A binder at this site had to meet two kinds of surface at once: a helix face with small and aromatic side chains, and neighboring loops that offered backbone groups and polar residues. Covering the first without stranding the hydrogen-bonding groups of the second was the chemical problem. The target was a helix-turn-helix domain-containing protein from Alistipes, possibly just one domain of it, and the binder was a nanobody. All structures and binding effects here were computed, and would need experiments to confirm them.

The target sequence: MNKKDQVNALISYFSNGNKTAFASKLGLKPQSISNWITRNTFDADLIFSKCEGVSAEWLLTGEGDMLINKTEAQREDSVTERSHIQELTQIIQNQAKVLLEQQRFINTHFPKAMREQISTPPLLDVEKSPDIEHIKD

The starting nanobody, numbered sequentially along the chain: QVQLVETGGGLVQAGGSLRLSCATSGFTFSTSLLGWYRQAPGKERELVASINSNSNAMYADSVKGRFTISRDNAKNTISLEMNSLKPDDTAVYYCNILATRSSANKNWGQGTQVTVSS

The predicted pose of the binder on its target:
């Protein structure tokens, strides 16, 4: 799902198809939402903070369900869960950013032939023997 | 398990009409946002129409005024009425869940082929 389709789905679900109401929910003017649709973009952090129950994975990838699956036992502690989901979302975003920077660093500082050598698991894999797999901490 | 089964596709001449149906199970239909997508050969799958729990519909600009999405909460189905069909509407049509509060593994169905001859 591209980002303009994600914005339209959010408007449909959270504001009953009303773009002006959706913009107000986010603290924006309606033209900001129109610009997101035209430019195929959105502010994921703003949506995540204002749209209760939106999946971070769906925001980042456009895949899967828009909404997180809540367990029935956890309904009263939803504020705490929302804060935890925000933290996990930030961790996932930071990890993705770090991985991208690592790939750019490798591509910039290492010739393709040398990059293949670095990517190949070294003989040091023996040091990560099955003993680690048997640890049940 | 979520199931989505598309039917009603076929071959039709330009200017003709078709009605697609989507039978669903395995999730809370009545509160879900559902939609129709299409994918033409060599193109990305695109959202064509969506319908929310209040029966409010949204449409892609390319189909506005020609297509009508509807839902039947008693039968757990959505439908797409397609009028004034054009060769550019030729695609495999899929239904899927855009948003649900129930647990759902999102899998695409086989879809239904719509072919519009000139």
């Amino acid at each position: 799902m591209n980002k303009k389709d994600q914005v339209n789905a959010l408007i449909s679900y959270f504001s009953n198809g009303n773009k002006t109401a959706f913009a107000s929910k986010l603290g924006l003017k309606p033209q900001s939402i129109s610009n997101w649709i035209t430019r195929n973009t959105f502010d994921a952090d703003l949506i995540f903070s204002k749209c209760e129950g939106v999946s971070a994975e769906w925001l980042l990838t456009g895949e899967g369900d828009m909404l997180i699956n809540k367990t029935e036992a956890q309904r009263e502690d939803s504020v705490t869960e929302r804060s935890h989901i925000q933290e996990l979302t930030q961790i996932i975003q930071n990890q993705a950013k770090v991985l991208l920077e690592q790939q750019r660093f490798i591509n910039t500082h290492f010739p393709k032939a040398m990059r293949e050598q670095i990517s190949t698991p070294p003989l040091l894999d023996v040091e990560k023997s099955p003993d680690i797999e048997h640890i049940k901490d | 398990q979520v199931q989505l089964v598309e039917t009603g596709g076929g071959l039709v001449q330009a200017g003709g009409s078709l009605r697609l149906s989507c039978a669903t199970s395995g999730f809370t239909f009545s509160t879900s946002l559902l939609g129709w997508y299409r994918q033409a050969p060599g193109k990305e799958r695109e959202l064509v129409a969506s319908i929310n729990s209040n029966s409010n519909a949204m449409y892609a600009d390319s189909v506005k005024g020609r297509f009508t999405i509807s839902r039947d909460n008693a039968k757990n189905t959505i439908s797409l009425e397609m009028n004034s069909l054009k060769p550019d509407d030729t695609a495999v049509y899929y239904c899927n869940i855009l948003a649900t509060r129930s647990s759902a593994n999102k899998n695409w169905g086989q879809g239904t082929q719509v072919t519009v001859s000139s």

At the start, the binder's CDR1 and CDR2 covered the target's helix around Ala9, Ser12 and Tyr13 and the adjoining Asn16, while CDR3 ran along the target loop from Gly64 to Leu67. Each mutant was built on the running best and compared with it.

The first mutant carried L98H in CDR3. The leucine had rested against the target's Met1 and Ala9 and shared a backbone hydrogen bond with Met66. The mutant was predicted to bind much more weakly, and the model could not place it reliably. A polar ring probably suited these nonpolar neighbors poorly.

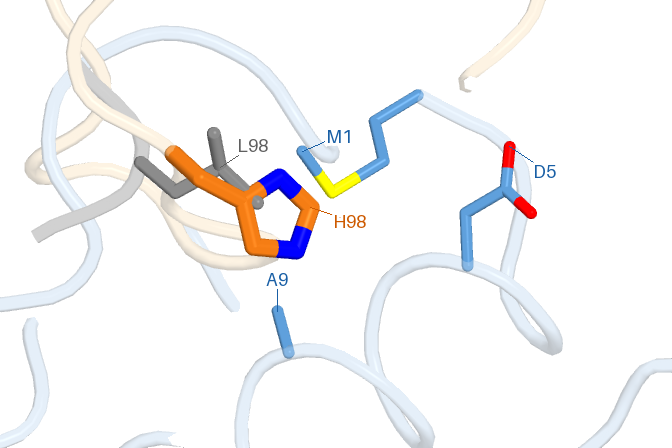
L98H overlaid on the earlier pose, with the old side chain gray, the new one orange and target Met1, Asp5 and Ala9 blue. Here and below, any dashes link polar atoms that lie close in one sampled model; the description keeps to bonds found in a majority of the models.

R101I replaced a CDR3 arginine that only grazed the target's Tyr13, Leu67 and Asn69. The calculation strongly disfavored it and gave no dependable complex. Such faint contacts hardly explained the loss, though isoleucine, branched next to the backbone, may have restricted the loop.

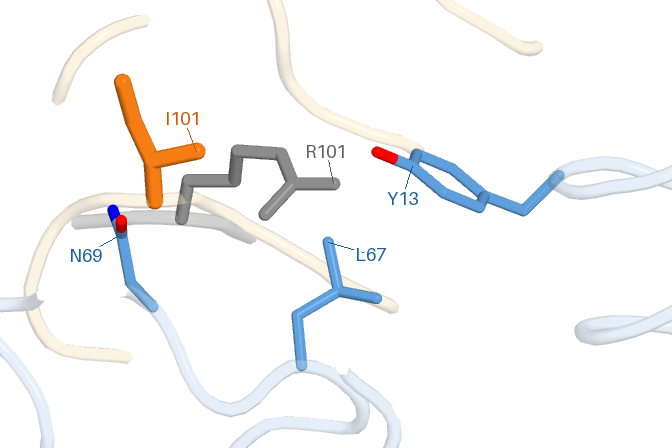
R101I with target Tyr13, Leu67 and Asn69.

In CDR2, N54T changed an asparagine that just brushed the target's Asn16. Expected affinity stayed about the same. The threonine made a hydrogen bond to Asn16, but at the edge of the interface this may merely have replaced a bond to water.

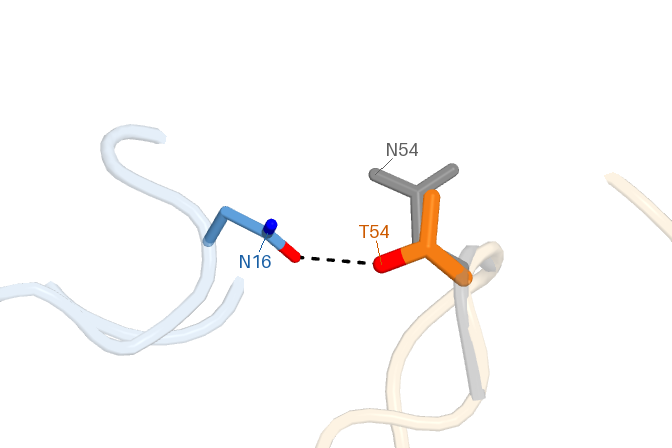
N54T with target Asn16.

L98R returned to the leucine lying against the target's Met1 and Ala9. This mutant was far less likely to bind, by the model, and its placement was uncertain. As with histidine, a polar group among nonpolar partners was the likely cost, here with a full charge.

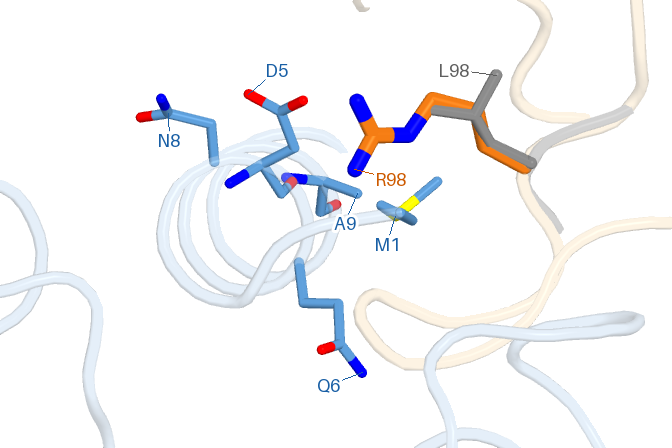
L98R overlaid on the earlier pose, near target Met1, Asp5 and Ala9.

R101G removed the side chain that had skimmed the target's Tyr13, Leu67 and Asn69. It was expected to enhance affinity greatly and became the running best. The glycine backbone hydrogen-bonded to the target's Asp65 and to the backbone of Lys70, and the binder's Lys106 gained a salt bridge to target Glu57. Glycine permits backbone angles that arginine and isoleucine resist, which probably let CDR3 settle against the target loop.

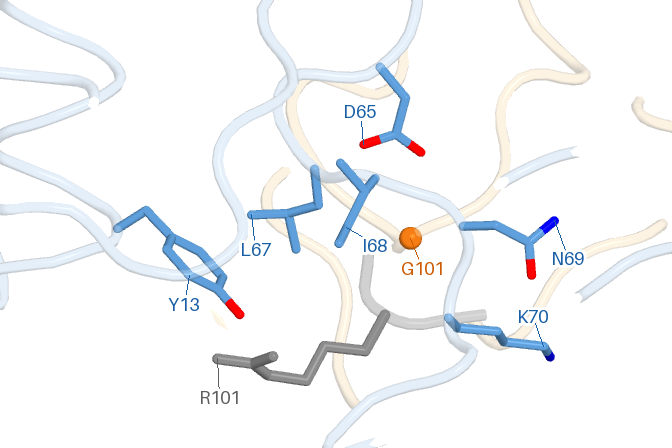
R101G with target Asp65, Leu67, Asn69 and Lys70.

N56F+G101I changed both a CDR2 asparagine lying against the target's Asn16 and the glycine bonded to Asp65 and Lys70. The pair was expected to be a much weaker binder, with no trustworthy arrangement on the target. Isoleucine at 101 was the suspect, given its earlier result, but this mutant could not separate the edits.

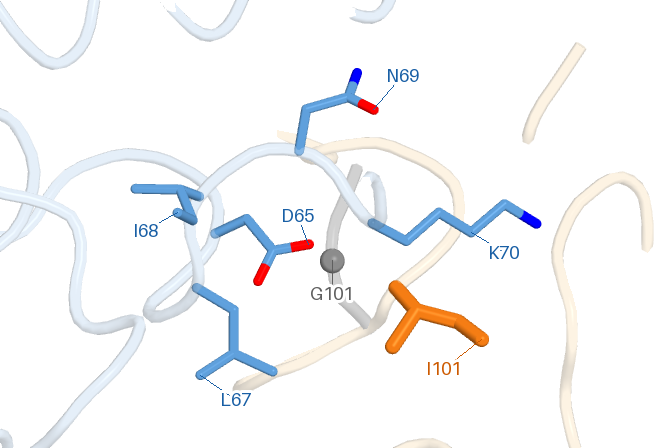
G101I overlaid on the earlier pose, near target Asp65, Asn69 and Lys70.

L33I rearranged the CDR1 side chain that sat on the target's Ala9, Ser12 and Tyr13. Predicted binding weakened sharply, and no reliable complex emerged. The two residues are equal in size and similarly nonpolar, so the helix face apparently required leucine's shape.

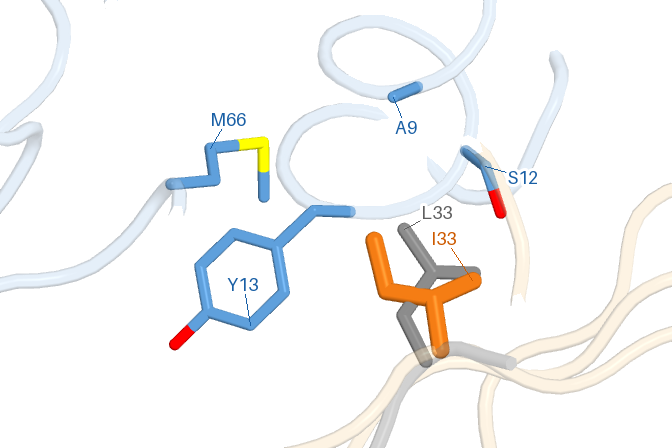
L33I with target Ala9, Ser12 and Tyr13.

S102P altered a CDR3 serine whose backbone hydrogen-bonded to the target's Asp65. The calculation heavily disfavored the mutant and left its position unresolved. Proline lacks an amide hydrogen and stiffens the chain, and either could have spoiled the approach to the aspartate.

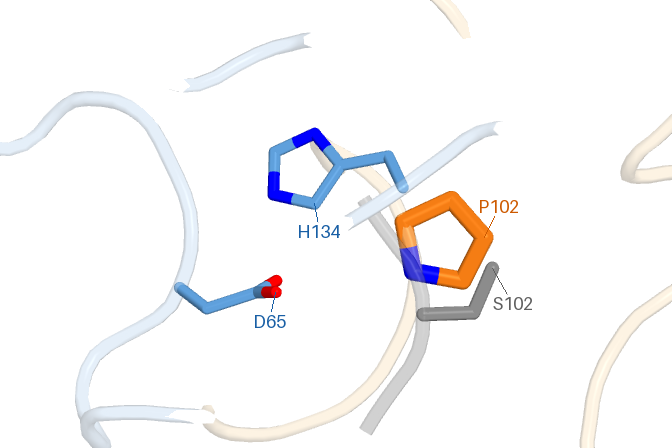
S102P with target Asp65 and His134.

L33I+N52E paired the edit over the target's Ala9, Ser12 and Tyr13 with one in CDR2, where asparagine hydrogen-bonded to Asn16 and the Ser12 backbone. Together they were expected to reduce affinity greatly, and the model found no convincing fit. Since L33I had done as much alone, little could be learned about the glutamate.

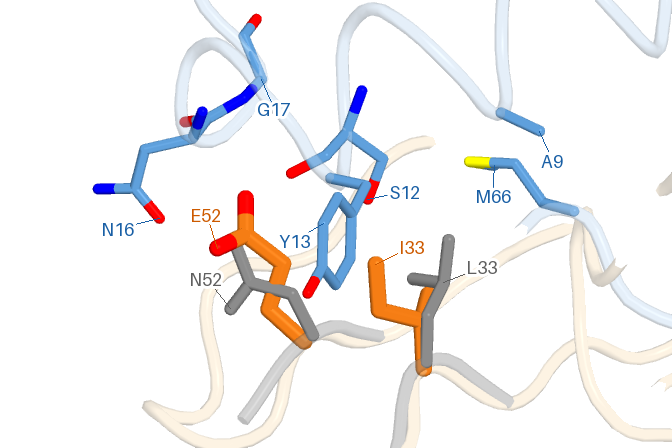
L33I+N52E overlaid on the earlier pose, near target Ala9, Ser12, Tyr13 and Asn16.

L98E+S103D replaced the leucine beside the target's Met1 and Ala9 and a CDR3 serine in marginal contact with Asp65. Binding became far less likely, by the model, with no well-defined complex. Glutamate may have shared the polarity problem of the other residues tried at 98, and the new aspartate may have repelled target Asp65. Neither edit was isolated.

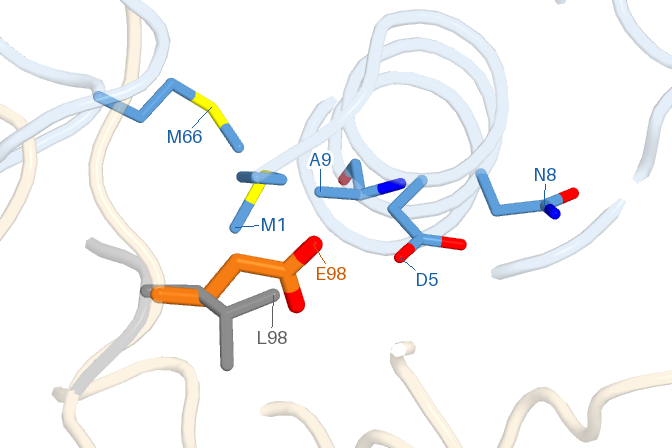
L98E overlaid on the earlier pose, near target Met1, Ala9 and Met66.

N56F then came alone, replacing the asparagine against the target's Asn16. This mutant was predicted to bind more tightly and became the running best. The ring covered both Asn16 and Gly17, and a flat aromatic face probably suited the exposed backbone at a glycine. The gain came even though the binder's Leu33 lost contact with target Ser12, Met58 with Ile11, and Leu47 its backbone bond to Asp5. It also pointed to G101I as the cause of the earlier pair's result.

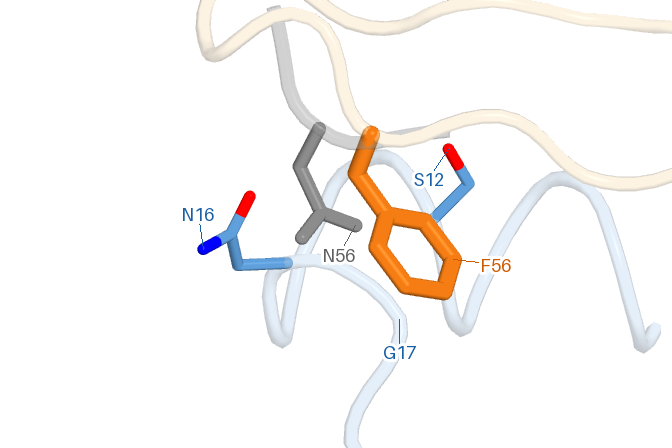
N56F with target Ser12, Asn16 and Gly17.

T100I changed a CDR3 threonine whose backbone bonded to the target's Asp65. The expectation was a far weaker binder, and its placement was unreliable. Exchanging a hydroxyl for a bulkier hydrocarbon branch probably crowded a polar spot.

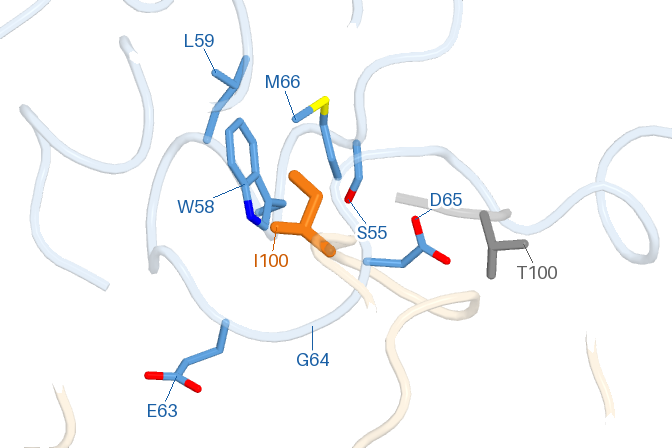
T100I overlaid on the earlier pose, near target Gly64, Asp65 and Met66.

L98H was tried again, now that the leucine touched the target's Met1 and kept its backbone bond to Met66. Once more the calculation strongly disfavored it and yielded no credible complex. The edits gathered elsewhere had evidently not relaxed the preference for leucine.

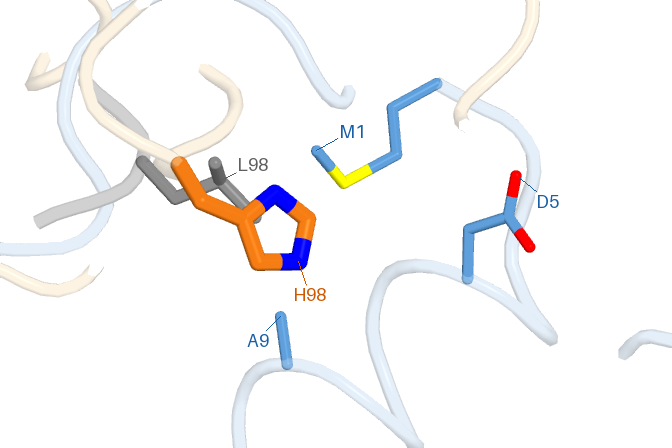
L98H overlaid on the earlier pose, near target Met1, Asp5 and Ala9.

N52H replaced the asparagine bonded to the target's Asn16 and Ser12 backbone. A large drop in affinity was predicted. Histidine kept a bond to Asn16, but leaned on Tyr13 and bonded to that backbone instead. Meanwhile the binder's Leu33 came away from target Ala9, Asn54 from Asn16 and Asn105 from Gly64. The larger ring seemed to win local contacts by shifting the rest of the interface.

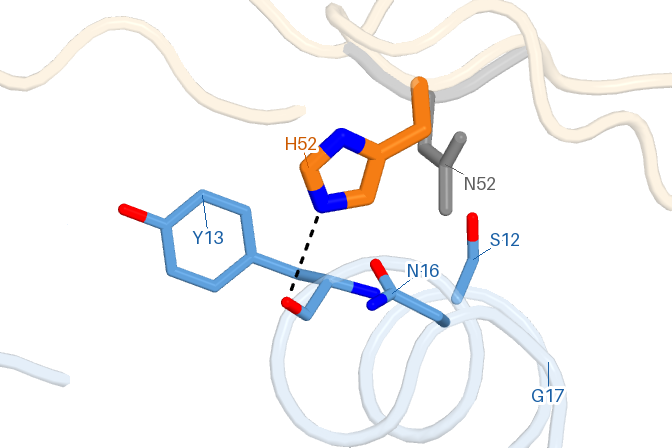
N52H with target Ser12, Tyr13, Asn16 and Gly17.

A99V enlarged a CDR3 alanine nestled among the target's Tyr13, Met66 and Leu67. The model judged this mutant much less likely to bind and could not seat it with confidence. The surroundings were nonpolar but probably had room for only a methyl group.

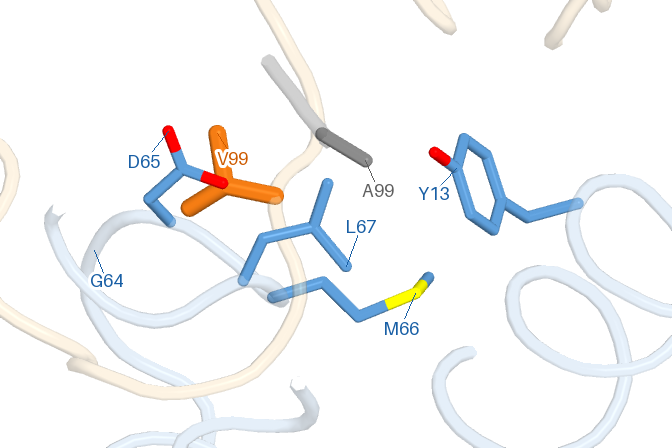
A99V overlaid on the earlier pose, near target Tyr13, Met66 and Leu67.

M58F+T100S changed a CDR2 methionine on the target's Asn8 and Ser12, along with the threonine whose backbone bonded to Asp65. The mutant was expected to be a stronger binder and became the running best. The new phenylalanine lay against Asn8, while the serine kept the backbone bond and added one from its side chain to Asp65. The binder's Leu33 and Phe56 also reached target Ser12, and Leu47 recovered its bond to Asp5. A small hydroxyl residue plausibly fitted where isoleucine had not, but the credit could not be divided between the edits.

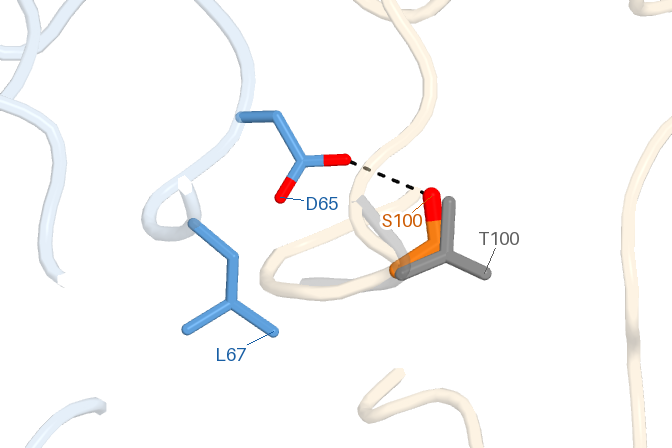
T100S with target Asp65 and Leu67.

N105M replaced a CDR3 asparagine that lay on the target's Gly64 and Asp65 and hydrogen-bonded to their backbone. The calculation was essentially indifferent, and the edit was not kept. Methionine held the contact without the hydrogen bonds, suggesting that they contributed little net benefit.

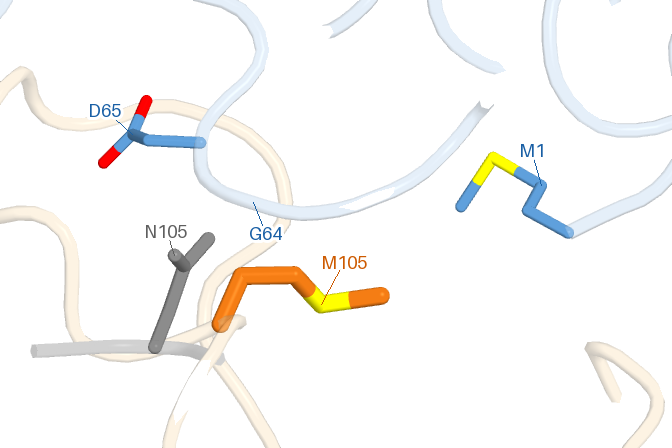
N105M with target Met1, Gly64 and Asp65.

N105K changed the same asparagine on the target's Gly64 and Asp65. Predicted binding again held roughly level, leaving the running best in place. The lysine found no lasting partner, and the binder's Lys106 lost its salt bridge to target Glu57. Apparently neither that bridge nor the side chain at 105 was essential.

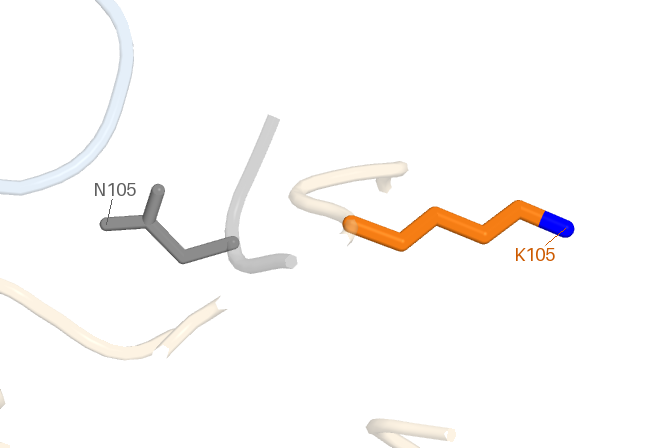
N105K with the old binder overlaid on the new pose and no target residue near enough to draw.

The best design overall carried N56F+M58F+T100S+R101G. It was predicted to bind far more tightly than the starting nanobody, with a confidently modelled interface.

Its sequence: QVQLVETGGGLVQAGGSLRLSCATSGFTFSTSLLGWYRQAPGKERELVASINSNSFAFYADSVKGRFTISRDNAKNTISLEMNSLKPDDTAVYYCNILASGSSANKNWGQGTQVTVSS

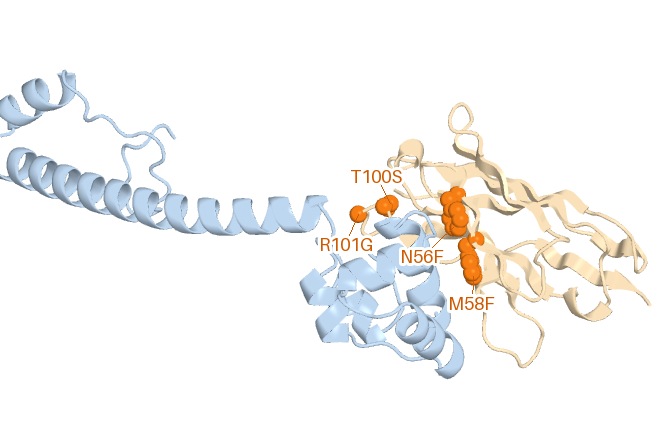
The whole final complex, with the target pale blue, the binder pale orange and the side chains changed from the start as orange spheres.

The predictions favored a closely fitted nonpolar center: binder Leu33 on the target's Ala9, Ser12 and Tyr13, Leu98 beside Met1 and Met66, and a small Ala99 among Tyr13, Met66 and Leu67. In CDR2 they favored a compact Asn52 bonded to target Ser12 and Asn16, and an aromatic Phe56 over Asn16 and Gly17. In CDR3 they favored the small residues Ser100, Gly101 and Ser102, which presented their backbone to target Asp65. Ser100 and Phe58, the latter on target Asn8, were supported only as a pair. Binder positions 54 and 105 tolerated the changes tried. What the calculations argued against was polarity or charge at 98, isoleucine or valine at 33 and 99 to 101, a larger ring at 52 and proline at 102.